Designing a minibinder for a carbohydrate sulfotransferase from Bdelloidea

Target sequence: MFVRHPFERLASAYKERIATLEKDRIQPEPYYDDIRKFICQRYTHPNWVRSLLKKVHPCENFIPPFKHFVEFILTNTETSFGIARMDGHWQPYTVVCQVCKFKYNFIGKYETFNHDFNSLLKRLNVSDWNNEKRRGASGHNTWDYQQLFSSLPDNLICRLKRLYNDDFQLFNYRIEDYVNRTTLTC

Starting binder, the first baseline: MSDYNVLNNLDPDPDEIKPGFILFRLHFWDFDDEEFAEKMVNVVLSALRKKYGLDFEKVKDGDFYVIRRV

Here is the predicted structure of the unmutated complex.
Amino acid sequence: MFVRHPFERLASAYKERIATLEKDRIQPEPYYDDIRKFICQRYTHPNWVRSLLKKVHPCENFIPPFKHFVEFILTNTETSFGIARMDGHWQPYTVVCQVCKFKYNFIGKYETFNHDFNSLLKRLNVSDWNNEKRRGASGHNTWDYQQLFSSLPDNLICRLKRLYNDDFQLFNYRIEDYVNRTTLTC
Amino acid sequence: MSDYNVLNNLDPDPDEIKPGFILFRLHFWDFDDEEFAEKMVNVVLSALRKKYGLDFEKVKDGDFYVIRRV
Repeated sequence: MFVRHPFERLASAYKERIATLEKDRIQPEPYYDDIRKFICQRYTHPNWVRSLLKKVHPCENFIPPFKHFVEFILTNTETSFGIARMDGHWQPYTVVCQVCKFKYNFIGKYETFNHDFNSLLKRLNVSDWNNEKRRGASGHNTWDYQQLFSSLPDNLICRLKRLYNDDFQLFNYRIEDYVNRTTLTC
Repeated sequence: MSDYNVLNNLDPDPDEIKPGFILFRLHFWDFDDEEFAEKMVNVVLSALRKKYGLDFEKVKDGDFYVIRRV
């Protein structure tokens, strides 16, 4: 099993699925385009009505701020039913991978992928792996993602911490890797 | 009840590897490059076939690549 820092994963999902307009995609993603518009309609233009002078919805090409995306994903997270219905891009790993039901004897980290995958291959006696480096998460600037979380009020950071609490504990991740707040009150 | 470890059991006893037994499960969504994730799973598949001399298949099940005994 391979895992990633919960806040890095959340920031990546926002950038790729929500903060990208349909017109800018190589392949259509109408499901996430609809979510983007819904977030805009709910948090930016809740009272907009079509008129003779304003026929095009202002959310058609609007990118919601990260704060509104976080408020959206935290809807219905007070119940296990609501968490179980979350999109797989931001649902906690402990729910997606059913880690409470299965014992894992190998867990690799996305952040140390090349080391951990070579350890996996060594366990399997693989000697012919073409040593290709993964370019995914290692190819982006962590500081850009940290800046997204710096824009959030403490109450939203606390709710995200609660949502991903099992991921932080089971996989030995720290909230301090993405949030530098000396007086976070949860 | 011992069968609940199938998703992470890379060294099962050969007698536990029945048809439908899952040896490997990867959530490929966390890879920005799905083609790289699939290459990775193919290497593991080849290694497991060589190690056990059994028929295994790679299956795409929702957001996962799964390797199971045929």

All structures and binding outcomes here are computed predictions, with no experiment behind them.

1. Problem: Suppose W29→Y + F31→M + L48→I were introduced into the binder. What would happen to its binding? Solution: Probably little change, so the baseline stays. In the binder's loop, Y29 still rests on target H89, while M31 keeps target F113 and R134 and trades F2 for Y110. Helix position 48 loses only a marginal contact with target L124.

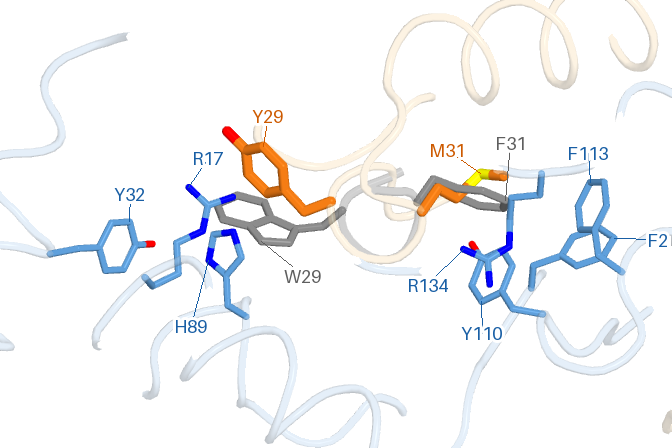
F31→M + W29→Y near target F2, H89, Y110 and F113, with old side chains gray, new ones orange and target residues blue. Here and below, any dashes link polar atoms that lie close in one sampled model; the text goes by what most predictions agree on, which may be fewer bonds.

2. Problem: Does binding survive N8→S + W29→L intact? Solution: Yes, it is predicted to hold, and the baseline stands. Both sites lie in binder loops. S8 keeps the contact with target Y104, and L29 lies against target G88 as well as H89, suggesting that this spot needs no aromatic ring.

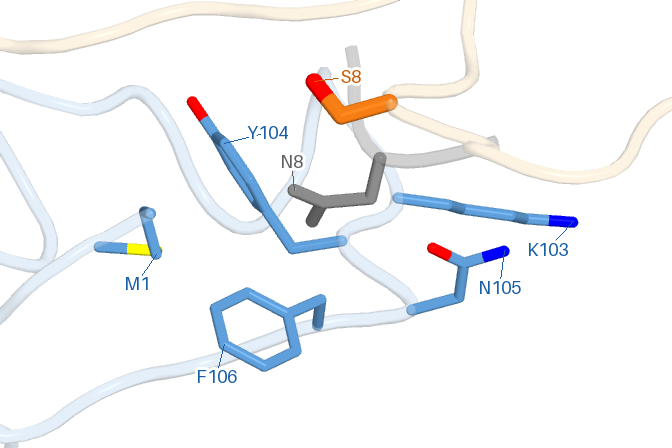
N8→S beside target K103, Y104 and N105.

3. Problem: What happens to binding in the L7→N + H27→F + K51→R variant? Solution: It likely stays put, as does the baseline. The binder's polar N7 lets go of target F102, strand residue F27 keeps target V96, and helix residue R51 hydrogen-bonds to the backbone of target R123. Loss and gain may cancel.

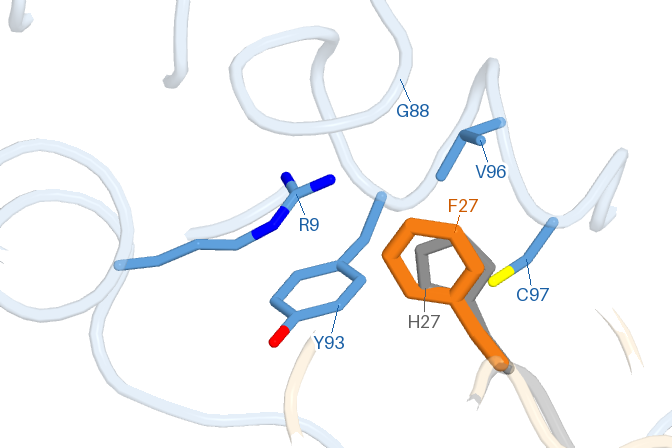
H27→F beside target Y93, V96 and C97.

4. Problem: Verdict on Y4→M + N8→F + F36→S? Solution: Predicted to be detrimental, so the variant is dropped. In the baseline, loop residue Y4 grazes target K101 and F102, N8 rests on target Y104, and helix residue F36 covers target F113 and R134. The variant cannot be placed reliably on the target, so its contacts cannot identify a cause.

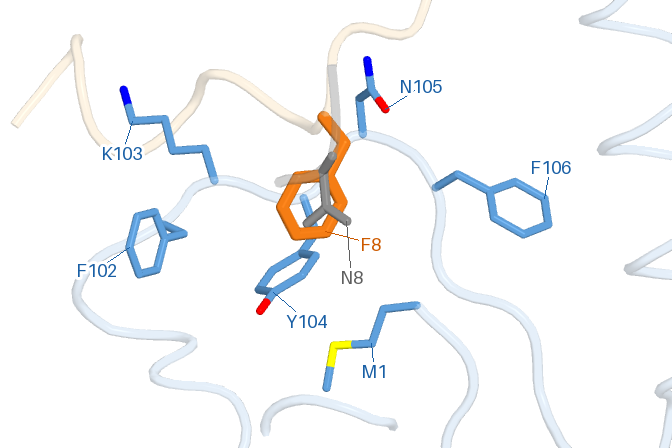
N8→F overlaid on the baseline's pose, near target F102, Y104 and F106.

5. Problem: Suppose the binder carried N9→H + R25→V + H27→I. How would it bind? Solution: Probably much as before, and the baseline remains. On the binder's first strand, V25 exchanges a hydrogen bond to the backbone of target C97 for packing on Y104, and I27 shifts from target V96 to Y93. Loop position 9 stays peripheral.

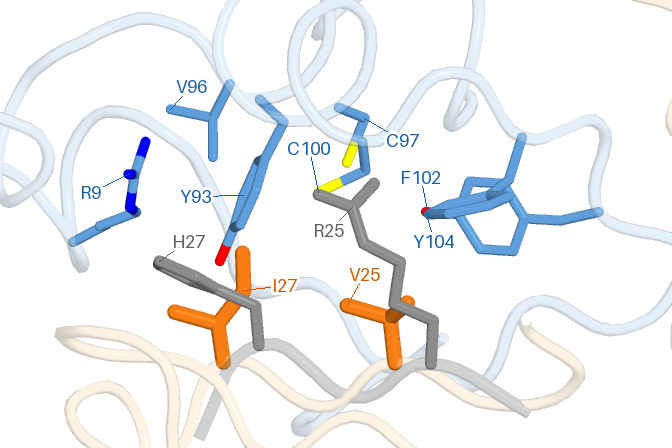
R25→V + H27→I near target Y93, V96, C97 and Y104.

6. Problem: Does binding withstand N5→R + L26→E + W29→F? Solution: Yes, it is modelled as intact, with no change of baseline. Binder L26 packed on target F2, whereas E26 lies against M1 and hydrogen-bonds to the F2 backbone. Possibly offsetting this, binder F29 leaves target H89, and loop residue R5 loses a faint contact with target K103.

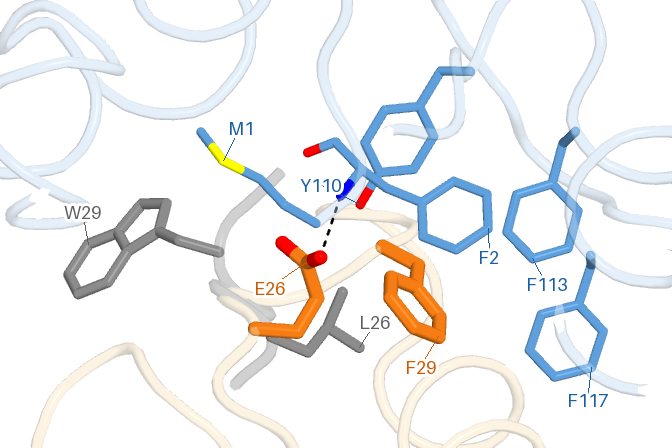
W29→F + L26→E near target M1 and F2, with the old binder overlaid on the new pose.

7. Problem: What happens to binding with L10→T + D32→Q + V43→T? Solution: It likely holds level, and the baseline is kept. Loop residue Q32 removes a negative charge near target E16 and hydrogen-bonds to S12 instead of Y110. That relief may balance binder T10 giving up the hydrophobic target residues F106 and L120. Helix residue T43 still meets target W129.

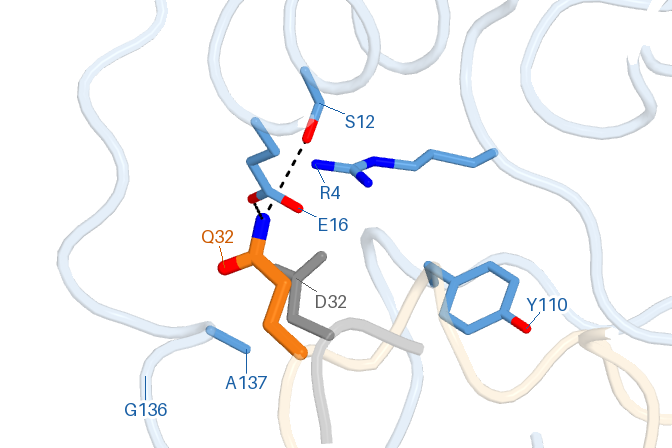
D32→Q near target S12, E16 and Y110.

8. Problem: Verdict on D30→K + K51→F + F64→E? Solution: Detrimental in the prediction, and discarded. No dependable bound arrangement emerges. Binder loop residue D30 paired with target R9, which a lysine might repel, and strand residue F64 covered target V96 and C97, an unpromising place for a charge. Binder K51 only brushed target R123. No mutation can be singled out.

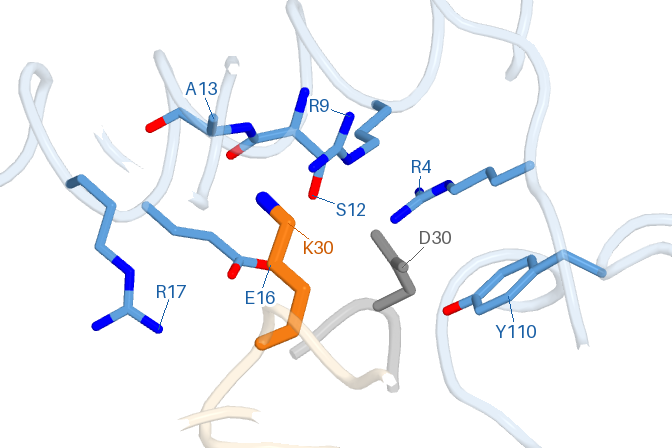
D30→K overlaid on the baseline's pose, near target R4 and R9.

9. Problem: Suppose N8→K + W29→F were introduced. What would binding do? Solution: Probably very little, leaving the baseline in place. Binder K8 leaves target Y104 and just skims N105, while F29 retains target H89. Both loop positions seem permissive of these swaps.

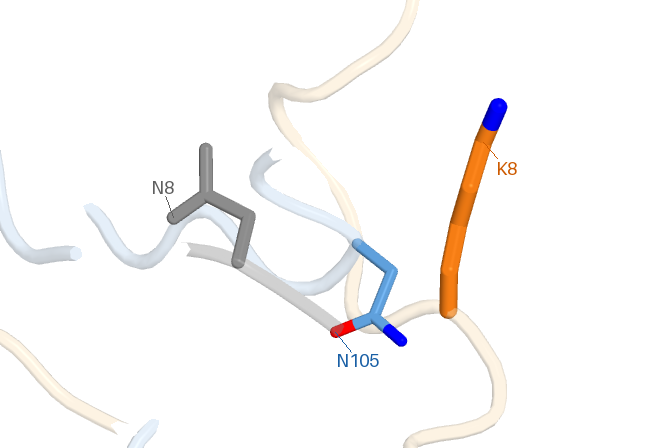
N8→K beside target N105, with the old binder overlaid on the new pose.

10. Problem: Does binding come through H27→F + F36→Y intact? Solution: Yes, it is expected to, and the baseline is unchanged. Binder F27 adds target G88 to its V96 contact. Y36 keeps target F113 and R134, and its hydroxyl offers a hydrogen bond to the E132 backbone. These extra contacts bring no clear gain.

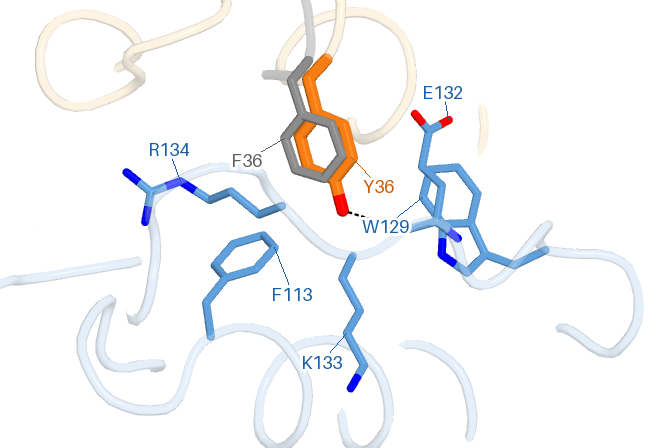
F36→Y near target F113, E132 and R134.

11. Problem: What happens to binding in the Y4→L + V6→E + D30→T variant? Solution: It likely goes up, and this becomes the baseline. Binder T30 gives up the salt bridge to target R9 but keeps its hydrogen bond to Y93, packs on F2 and V3, and bonds to the F2 backbone and to R4. Threonine's hydroxyl and methyl plausibly suit this partly polar, partly greasy site. Credit is shared with binder L4, now on target L170, and E6, newly grazing target K103 and Y104.

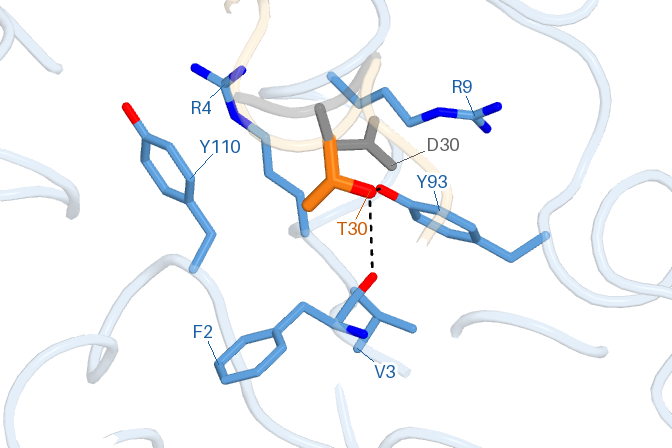
D30→T among target F2, V3, R4, R9 and Y93.

12. Problem: Verdict on W29→E + V43→I? Solution: Predicted to be neutral, so neither is kept. Binder E29 stays on target H89 and forms a salt bridge with R17. The larger I43 adds target F117 to L121 and W129. Meanwhile binder T30 and M40 stop packing on target F2, perhaps cancelling the gains.

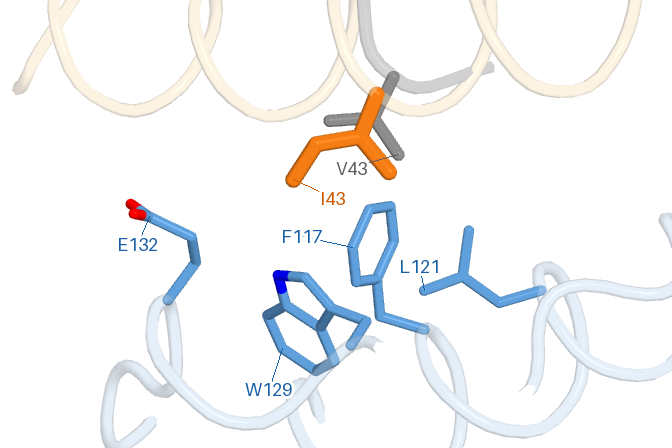
V43→I near target F117, L121 and W129.

13. Problem: Suppose L7→I + H27→F + V43→I were introduced. What would happen to binding? Solution: It would likely improve, giving a new baseline. Binder F27 settles on target Y93, V96 and C97, which histidine only skimmed, and I43 again reaches target F117. I7 adds target F102 to Y104, moving its backbone hydrogen bond from N105 to K103, and binder E6 now pairs with K103. Fuller hydrophobic packing may explain the gain, although the mutations at 27 and 43 have both appeared in neutral variants.

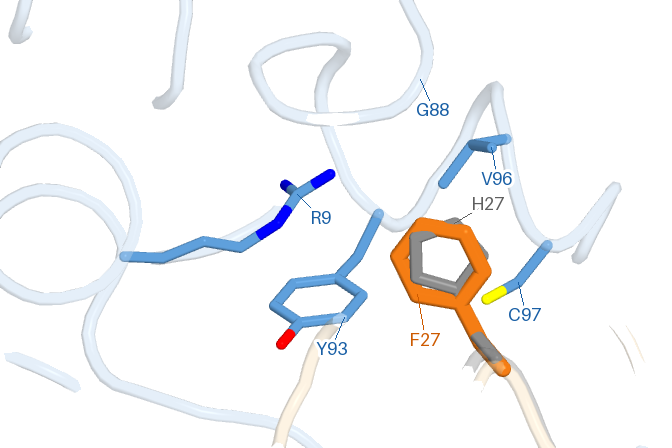
H27→F near target G88, Y93, V96 and C97.

14. Problem: Does binding survive N9→Q + R25→E + F36→Q intact? Solution: Yes, in the model it does, and the baseline stays. Binder E25 keeps a hydrogen bond to target Y104 but loses C97 and F102, Q36 leaves target F113 and R134, and Q9 loosens from target N105. The contacts do not explain why this costs so little.

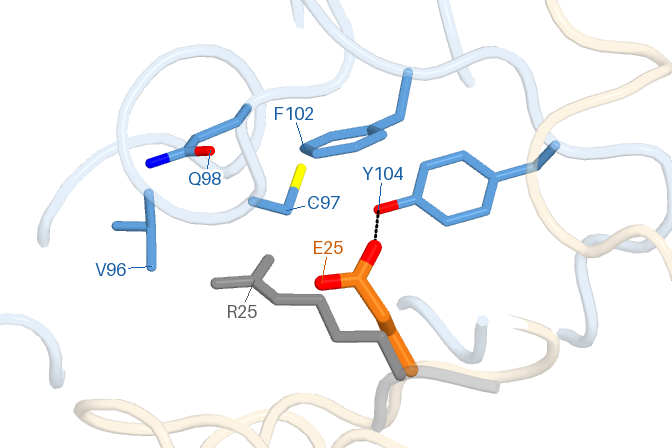
R25→E near target C97, F102 and Y104.

15. Problem: What happens to binding with N5→T + L26→R + K51→R? Solution: It likely goes down, and the variant is set aside. Binder position 5 loses backbone hydrogen bonds to target K101 and K103, R26 leaves target F2, and R51 no longer holds target R123 and L124 firmly. Salt bridges to target K103 and R134 also vanish. K51→R was tolerated in variant 3, so the other mutations or the combination may be responsible.

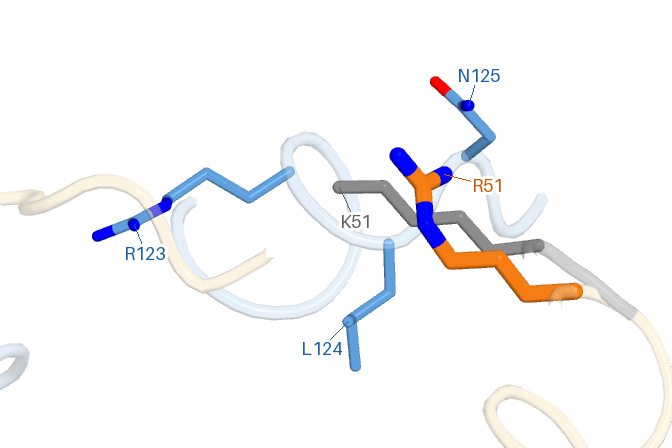
K51→R beside target R123, L124 and N125.

16. Problem: Verdict on E6→K + F31→M? Solution: Computed as neutral, and not carried forward. Binder K6 forfeits the salt bridge to target K103, which therefore seems dispensable. M31 covers target F2, Y110 and F113 as phenylalanine did, and its backbone bonds to R134. A flexible hydrophobic side chain apparently serves here too.

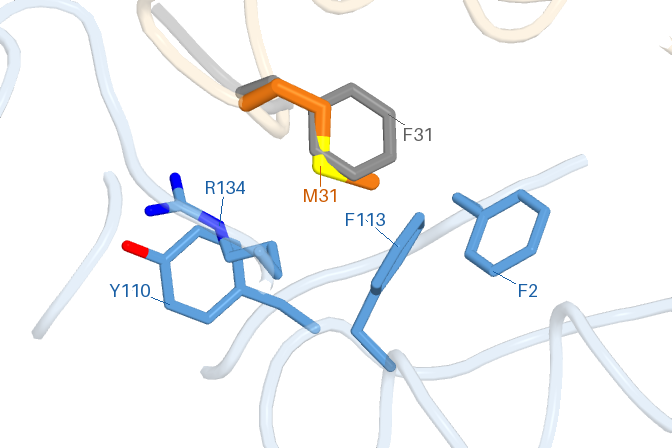
F31→M among target F2, Y110, F113 and R134.

17. Problem: Suppose the binder took on E6→D + W29→F + D32→F. How would it bind? Solution: Probably far more weakly, so the baseline stands. Binder F32 puts a nonpolar ring against target S12 and E16, losing the hydrogen bond to S12 and a salt bridge to R17. The shorter D6 scarcely reaches target K103, while F29 keeps target H89. Since earlier variants tolerate both F29 and loss of the K103 pairing, D32→F is the leading suspect.

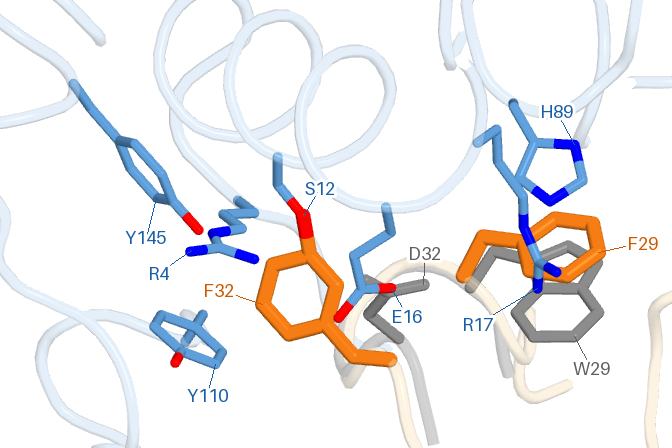
D32→F + W29→F near target S12, E16, R17 and H89.

18. Problem: Does binding survive L26→E + W29→L intact? Solution: Yes, and it is predicted to improve, so both are kept. Binder E26 retains packing on target F2, adds M1 and hydrogen-bonds to the F2 backbone. The smaller L29 fits against target G88 as well as H89, and binder T30 gains target Y110. Each mutation appeared in a neutral variant of the starting binder, so the benefit may depend on their pairing or on the newer baseline.

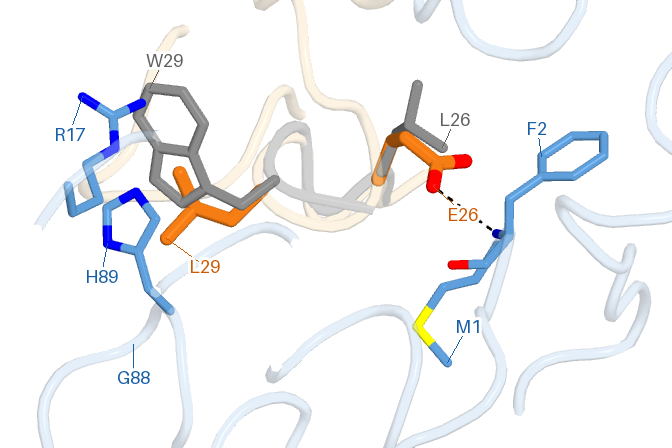
W29→L + L26→E near target M1, F2, G88 and H89.

This last variant is the best overall, with a confidently modelled interface and far better predicted binding than the start. It carries Y4→L + V6→E + L7→I + L26→E + H27→F + W29→L + D30→T + V43→I.

Final sequence: MSDLNEINNLDPDPDEIKPGFILFREFFLTFDDEEFAEKMVNIVLSALRKKYGLDFEKVKDGDFYVIRRV

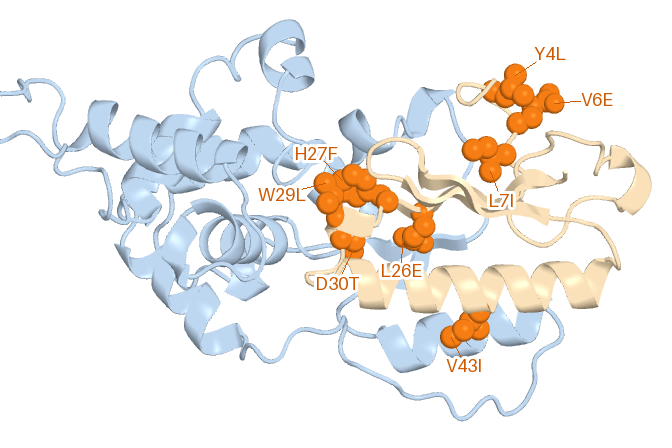
The final complex, with the target pale blue, the binder pale orange and side chains that differ from the start as orange spheres.

The predictions favor a binder that covers the target's hydrophobic patches. Phenylalanine or methionine at binder position 31, together with M40, covers target F2 and F113. Along the helix, I43, V44, A47 and L48 meet target F117, L121, L124 and W129. Binder F27 suits target Y93, V96 and C97, and a compact L29 suits G88 and H89.

Between these patches, the predictions favor polar partners: binder E26 and T30 for the target backbone around F2, and a polar residue at 32, where aspartate finally pairs with target R4 and S12. Binder D11 and D33 add salt bridges to target R123 and R134.

The changes to avoid are a bulky nonpolar ring at binder position 32 and, less certainly, a positive charge at 26 or 30 or a negative one at 64. Each appears only alongside other mutations, so these cautions remain inferences.